# Nanobody mutants against a bacterial putative SirA-like protein

Target sequence: MTAQTLDVIGLKCPLPILRAKKALAQMQADEVLTVLATDHGAPDDFAAFCRQTGHVLLESSVREDGVFQLVVKHK

Starting nanobody, numbered sequentially along the chain: QLQLVESGGGLVQAGGSLRLSCTASGSTIVMGWFRQGPGKEREFVASIFTSDSMTYYVDSVKGRFTISRDNAKNTLYLQMNSLKSEDTAVYYCAAATSVDDDEFQHWGKGTRVTVSS

The predicted pose of the binder on its target:
């Protein structure tokens, strides 16, 4: 299972989603993308994104430094 | 060059509704609305992705504003209901045409919305 990290710290809605769409389009089923974001809307946006696309949101957490960590498994 | 032309702004009473339109002259990946109120920075309002019609909103407008797109007319809409005085702003249509952009690269000239109490 291949894992990739997408750094979208500092980017605001909807740019984190745009970048995640690009990254996932280059990935195969069951591969995992870890997204690092600071936009306050990112957790809700990625939950909605996964519900609509069929990707699986494996993790939605906040690091001690305040960075959101969103782990998405490609469908 | 991609052109974005907004319309539909105006004066409305608090609690009222307006519908903004934006016609794009070419293809886009994502379109959105931003606004700039008096003395404030431009802020994100809502966006819609062209290929799958997925939508995203700033928290302050969720449940009140609806973004949509007519693909046949290449036109973006923002239905604004239950308007409040803090919604007073110049509303800008924006678009991205590249997935590598760190921000929206194409902007309209804006349409003014004034919400009176």
């Amino acid at each position: 299972m291949t894992a990739q990290t997408l750094d979208v710290i500092g980017l605001k809605c909807p740019l984190p989603i745009l970048r995640a769409k690009k990254a996932l389009a280059q990935m195969q089923a069951d591969e995992v993308l870890t997204v690092l974001a600071t936009d306050h809307g990112a957790p809700d946006d990625f939950a909605a994104f996964c519900r609509q696309t069929g990707h699986v949101l494996l993790e939605s957490s906040v690091r001690e430094d305040g960075v959101f960590q969103l782990v998405v498994k490609h469908k | 060059q991609l052109q974005l032309v907004e319309s539909g702004g105006g004066l409305v009473q608090a609690g009222g509704s307006l519908r903004l339109s934006c016609t794009a002259s070419g293809s886009t990946i994502v379109m959105g609305w931003f606004r700039q109120g008096p003395g404030k920075e431009r802020e994100f309002v809502a966006s819609i992705f062209t290929s799958d019609s997925m939508t995203y909103y700033v928290d302050s407008v969720k449940g009140r504003f609806t973004i949509s797109r007519d693909n046949a007319k290449n036109t973006l809409y923002l239905q604004m209901n239950s308007l409040k005085s803090e919604d007073t702003a110049v509303y800008y249509c924006a678009a991205a045409t590249s997935v590598d952009d760190d921000e929206f690269q194409h902007w309209g000239k804006g349409t003014r919305v004034t919400v009176s109490s």

All structures and effects on binding described here come from computation, not from experiment.

## The binder's contacts around target Pro14, Arg19 and Lys21

The first mutant, with tryptophan in place of Phe49, isoleucine in place of Asp52 and isoleucine in place of Val99, is expected to bind more weakly than the start. In the starting binder, Phe49 lies against target Pro14, Ile17, Leu18 and Lys21, Asp52 forms a salt bridge with that lysine, and Val99 rests on target Leu18 and Lys22. The mutant cannot be placed reliably. Lost charge or added bulk could be responsible, but the mutations cannot be judged separately. The start remains the working design.

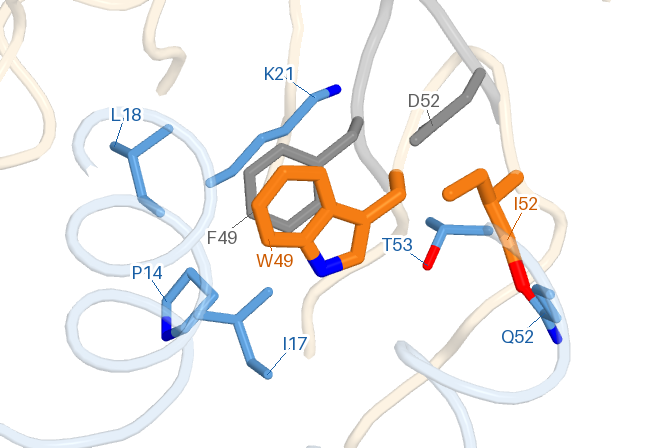
Tryptophan and isoleucine in place of Phe49 and Asp52 near target Pro14, Ile17, Leu18 and Lys21, with old side chains gray, new ones orange and target residues blue. Here and below, any dashes link polar atoms that lie close in one sampled model; the text counts only contacts that most of the models share.

The binder next takes isoleucine in place of Val30, with no net effect on predicted binding. Valine only grazes target Pro14, while isoleucine, one carbon larger, settles against both Pro14 and Leu18. The extra nonpolar contact brings no evident benefit, and Val30 stays.

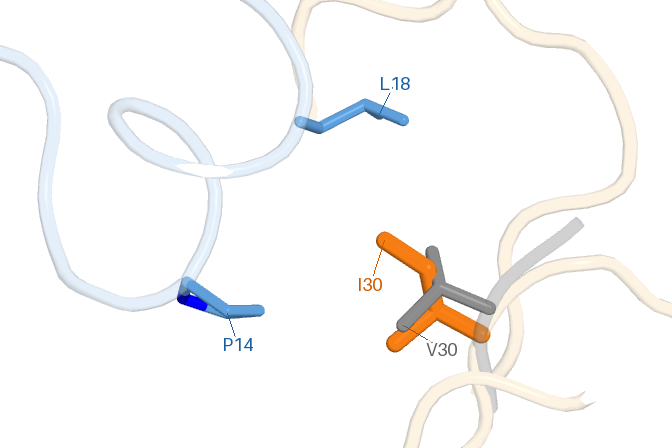
Isoleucine in place of Val30, beside target Pro14 and Leu18.

In the mutant with glutamate in place of Asp102, the modelled interaction with the target is preserved. Aspartate touches target Leu11 and pairs with target Arg19. The longer glutamate keeps the salt bridge and leans on the arginine instead of the leucine, apparently an even trade. It is not adopted.

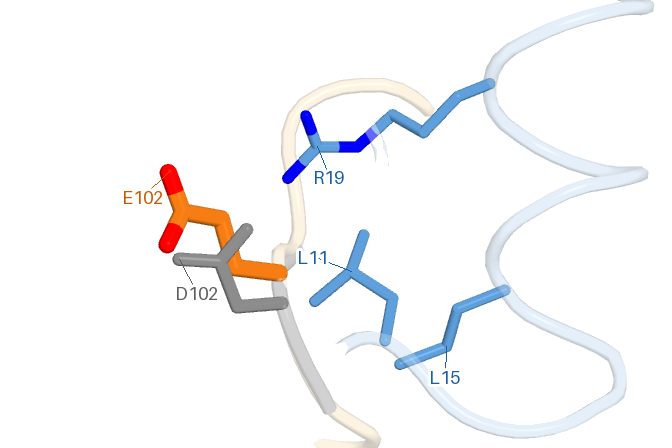
Glutamate in place of Asp102, with target Leu11, Leu15 and Arg19.

Taken together, valine in place of Ala96, tyrosine in place of Phe104 and aspartate in place of Gln105 amount to a neutral change in predicted binding. Val96 just reaches target Leu18, either ring at 104 covers target Pro14, and neither residue at 105 makes a lasting contact. Opposing effects could be hidden within the set, which is not carried forward.

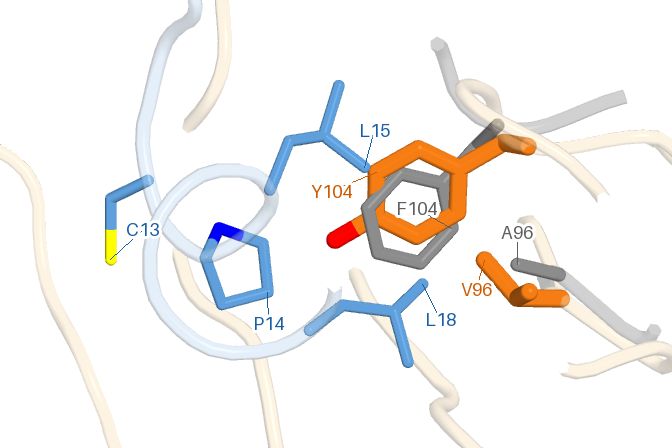
Tyrosine in place of Phe104 and valine in place of Ala96, near target Cys13, Pro14, Leu15 and Leu18.

Tryptophan in place of Asp100 makes predicted binding no different. The salt bridge to target Lys22 gives way to packing against the same lysine, which may compensate. The hydrogen bond to target Arg19 survives, as a bond made through the backbone can when the side chain changes. The working design keeps Asp100.

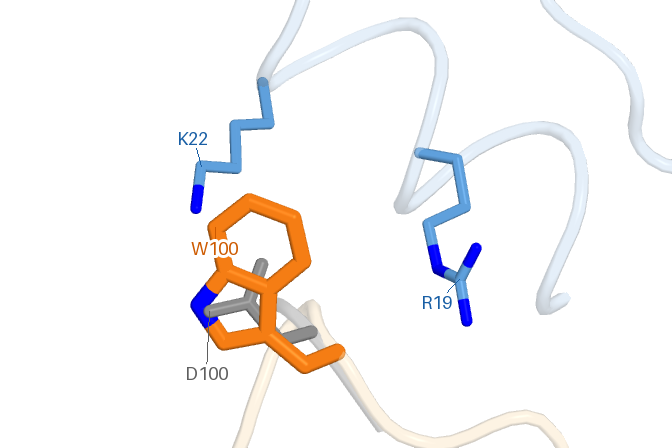
Tryptophan in place of Asp100, beside target Arg19 and Lys22.

## The binder loop facing target Lys21

For asparagine in place of Asp52, the computed verdict on binding is unfavorable. Asparagine is nearly the size and shape of aspartate but lacks the charge that pairs with target Lys21. There is no trustworthy model of the new contacts, though a loss from so conservative a mutation suggests that the charge matters. Asp52 stays.

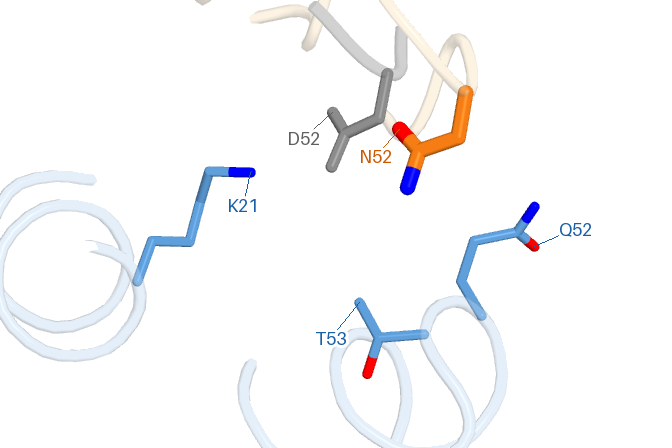
Asparagine in place of binder Asp52, near target Lys21, Gln52 and Thr53.

Glutamine in place of Asp52, tryptophan in place of Ser98 and tyrosine in place of Glu103 are together expected to weaken binding greatly. Binder Ser98 and Glu103 only brush target Leu18 and Leu15, respectively, and where their replacements sit is uncertain. Removing the acid opposite target Lys21 probably contributes, and the two large rings may add to the cost. All three are dropped.

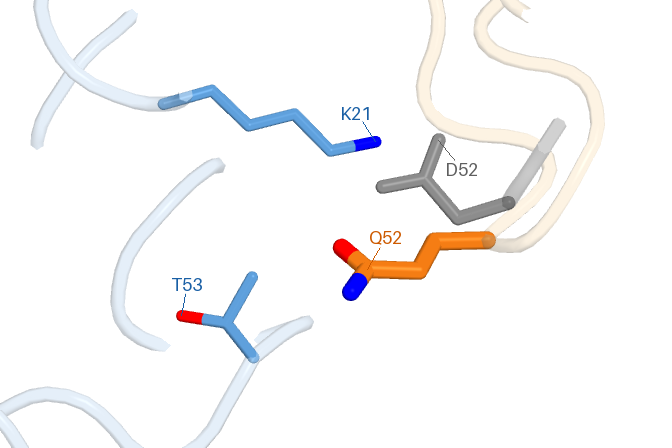
Glutamine in place of Asp52, near target Lys21 and Thr53.

The binder is changed by putting tyrosine in place of Asp52, and what follows is impaired binding in the prediction. A neutral aromatic ring cannot form the salt bridge with target Lys21, and again no dependable pose emerges. Since a small amide and a large ring both fall short, missing charge is a likelier explanation than size. The working design is still the start.

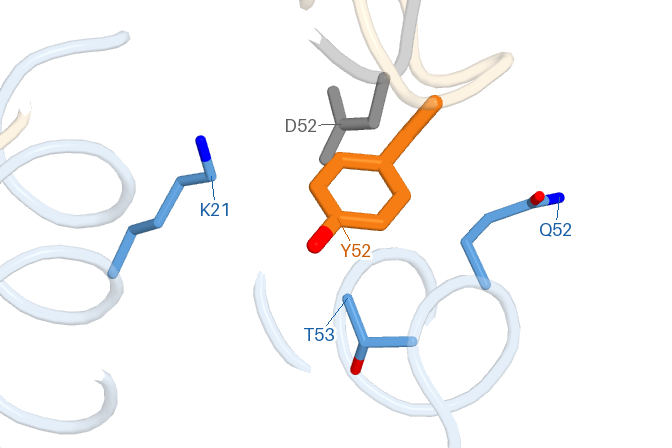
Tyrosine in place of binder Asp52, near target Lys21, Gln52 and Thr53.

With aspartate in place of Ser51, the predicted interaction with the target is strengthened. Serine has no consistent partner, whereas aspartate forms a salt bridge with target Lys21 alongside binder Asp52. Two neighboring carboxylates appear to complement the lysine's positive charge better than one. Asp51 enters the working design.

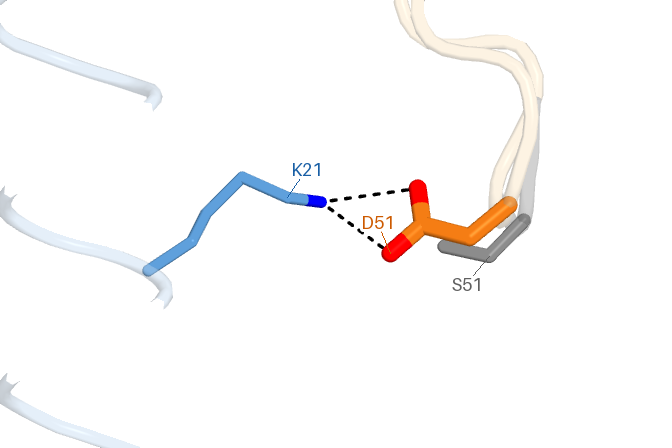
Aspartate in place of Ser51, beside target Lys21.

## The binder's long loop and framework along the target helix

Valine in place of Ala96, this time alone, comes out as an improvement in predicted binding. Alanine makes no lasting contact, while valine lightly touches target Leu15 and Leu18. Nearby, binder Val30 gains contact with target Leu18, and binder Phe104 loses contact with target Leu15, so the branched side chain may act by adjusting its neighbors. The earlier neutral mutant containing Val96 had two other mutations and lacked Asp51, and either difference could matter. Val96 is kept.

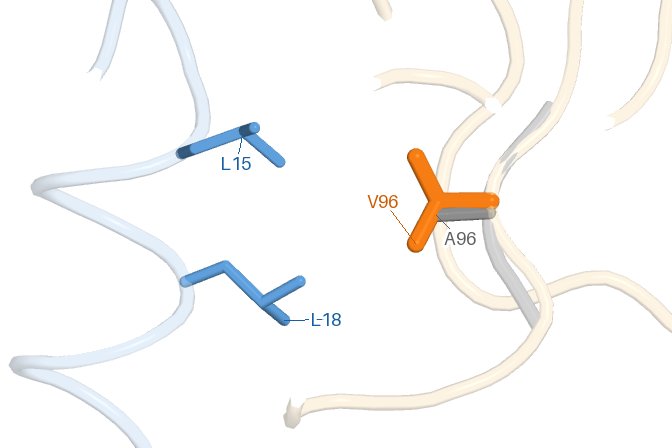
Valine in place of Ala96, near target Leu15 and Leu18.

Looking at glutamate in place of Asp102 in this updated working design, the predicted binding verdict is neutral. This time glutamate retains the contact with target Leu11 but loses the salt bridge to target Arg19. The similar outcome with and without that bridge suggests that it contributes little on balance. Asp102 remains.

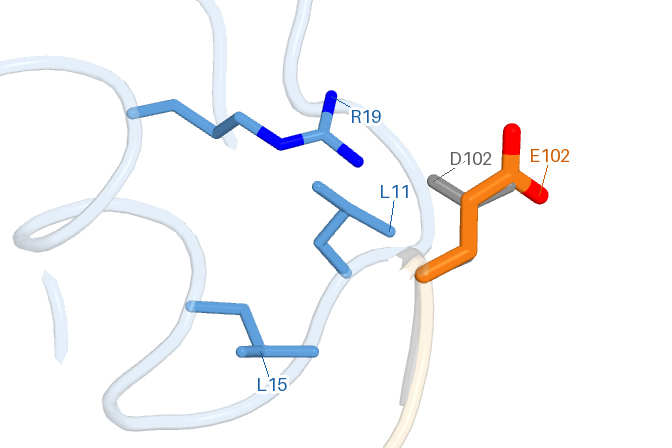
Glutamate in place of Asp102, shown with target Leu11, Leu15 and Arg19.

Phenylalanine in place of Tyr56, methionine in place of Ser98 and tyrosine in place of Val99 are jointly expected to improve binding. Phe56 keeps the tyrosine's contacts with target Ile17 and Asp45 and adds target Cys13, a partly nonpolar site that may suit a ring without a hydroxyl. Neither Met98 nor Tyr99 holds a steady contact, so Val99's packing and backbone hydrogen bond are lost.

Elsewhere, binder Asp100 lets go of target Arg19 and Lys22, while binder Asp102 settles against target Leu18 and Arg19, and binder Phe44 against target Pro14. A potentially repulsive approach between binder Asp59 and target Asp44 also disappears. No single mutation can take the credit, and all three are carried forward.

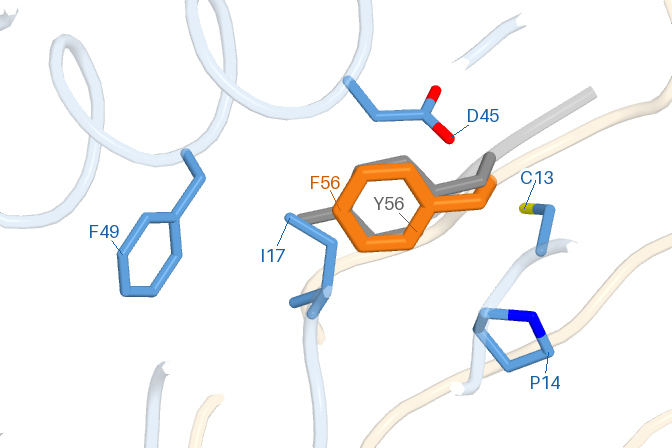
Phenylalanine in place of Tyr56, among target Cys13, Pro14, Ile17, Asp45 and Phe49.

Serine in place of Phe56 makes predicted binding weaker. The ring lies against target Cys13, Ile17 and Asp45, but the small, polar serine scarcely reaches Cys13 and Asp45 and misses Ile17. Binder Met54 picks up contact with that isoleucine, apparently without making up for the lost nonpolar surface. Phe56 stays.

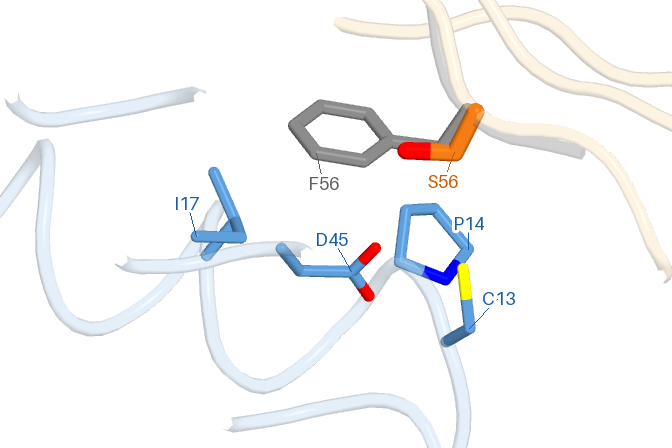
Serine in place of Phe56, near target Cys13, Pro14, Ile17 and Asp45.

The binder then receives serine in place of Met98, restoring the starting residue, and predicted binding is enhanced. Neither side chain has a stable target contact, so the effect is probably indirect, perhaps through the shape of the loop. Binder Tyr99 now rests on target Leu18 and makes a backbone hydrogen bond to target Arg19, and binder Phe56 reaches target Pro14. Binder Phe44 and Asp102 give up their recently gained packing. Ser98 returns to the working design.

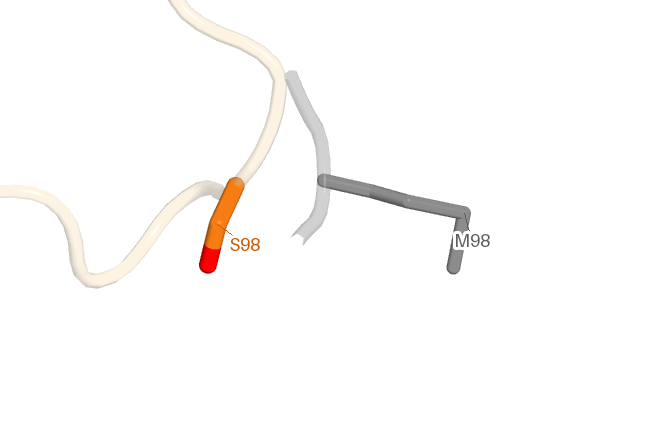
Serine in place of Met98, with the old binder laid onto the new pose and no target residue close enough to draw.

## Binder side chains around target Leu18

In the mutant with valine in place of Ile29, predicted binding is about the same. Isoleucine sits against target Leu18, and the shorter valine only skims it. Close packing from this position seems dispensable, but there is no gain, so Ile29 is retained.

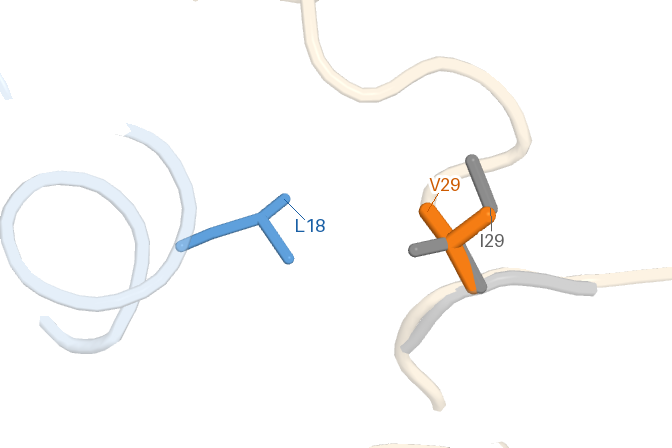
Valine in place of Ile29, beside target Leu18.

Valine in place of Tyr99, glycine in place of Glu103 and tyrosine in place of Phe104 add up to a large setback for predicted binding. Contacts at these positions do not explain it. Residue 99 still meets target Leu18, Arg19 and Lys22, residue 103 still brushes target Leu15, and residue 104 still covers target Pro14. Elsewhere, binder Val30 gains contact with that proline, and binder Asp59 again approaches target Asp44. Charge repulsion, a smaller side chain at 99 or a loop loosened by glycine could each contribute. None of the mutations is kept.

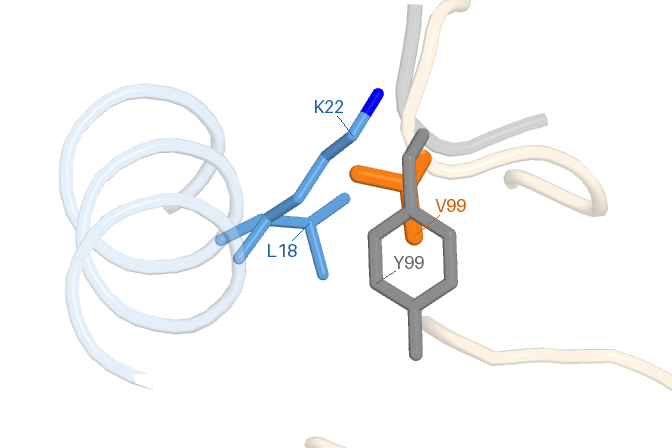
Valine in place of Tyr99, beside target Leu18 and Lys22.

## The whole interface

The best design overall has aspartate in place of Ser51, phenylalanine in place of Tyr56, valine in place of Ala96 and tyrosine in place of Val99. It is predicted to bind far better than the start, and its interface is modelled with confidence.

Final sequence: QLQLVESGGGLVQAGGSLRLSCTASGSTIVMGWFRQGPGKEREFVASIFTDDSMTFYVDSVKGRFTISRDNAKNTLYLQMNSLKSEDTAVYYCAAVTSYDDDEFQHWGKGTRVTVSS

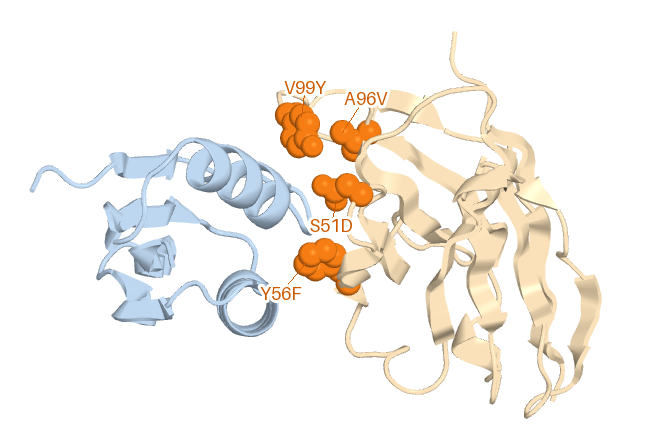
The final complex, with the target pale blue, the binder pale orange and side chains that differ from the start as orange spheres.

The predictions favor nonpolar cover for target Cys13, Pro14, Ile17 and Leu18. Binder Phe44, Phe49, Phe56 and Phe104 supply much of it, with Ile29 and Val30 beside the leucine, while binder Met54 reaches target Ala48, Phe49 and Gln52. Valine is preferred to alanine at binder position 96. Phe56 and Tyr99 are favored as a pair, with serine rather than methionine at 98.

Around this patch, the predictions favor aspartates at both binder positions 51 and 52, facing target Lys21. Binder residues 99 to 101 hold target Arg19 through backbone hydrogen bonds, and the side chains nearby have more latitude, with tryptophan tolerated at 100 and glutamate at 102. The binder changes to avoid are removing the charge at 52, shrinking the ring at 56 to serine, and combining Val99 with Gly103 and Tyr104.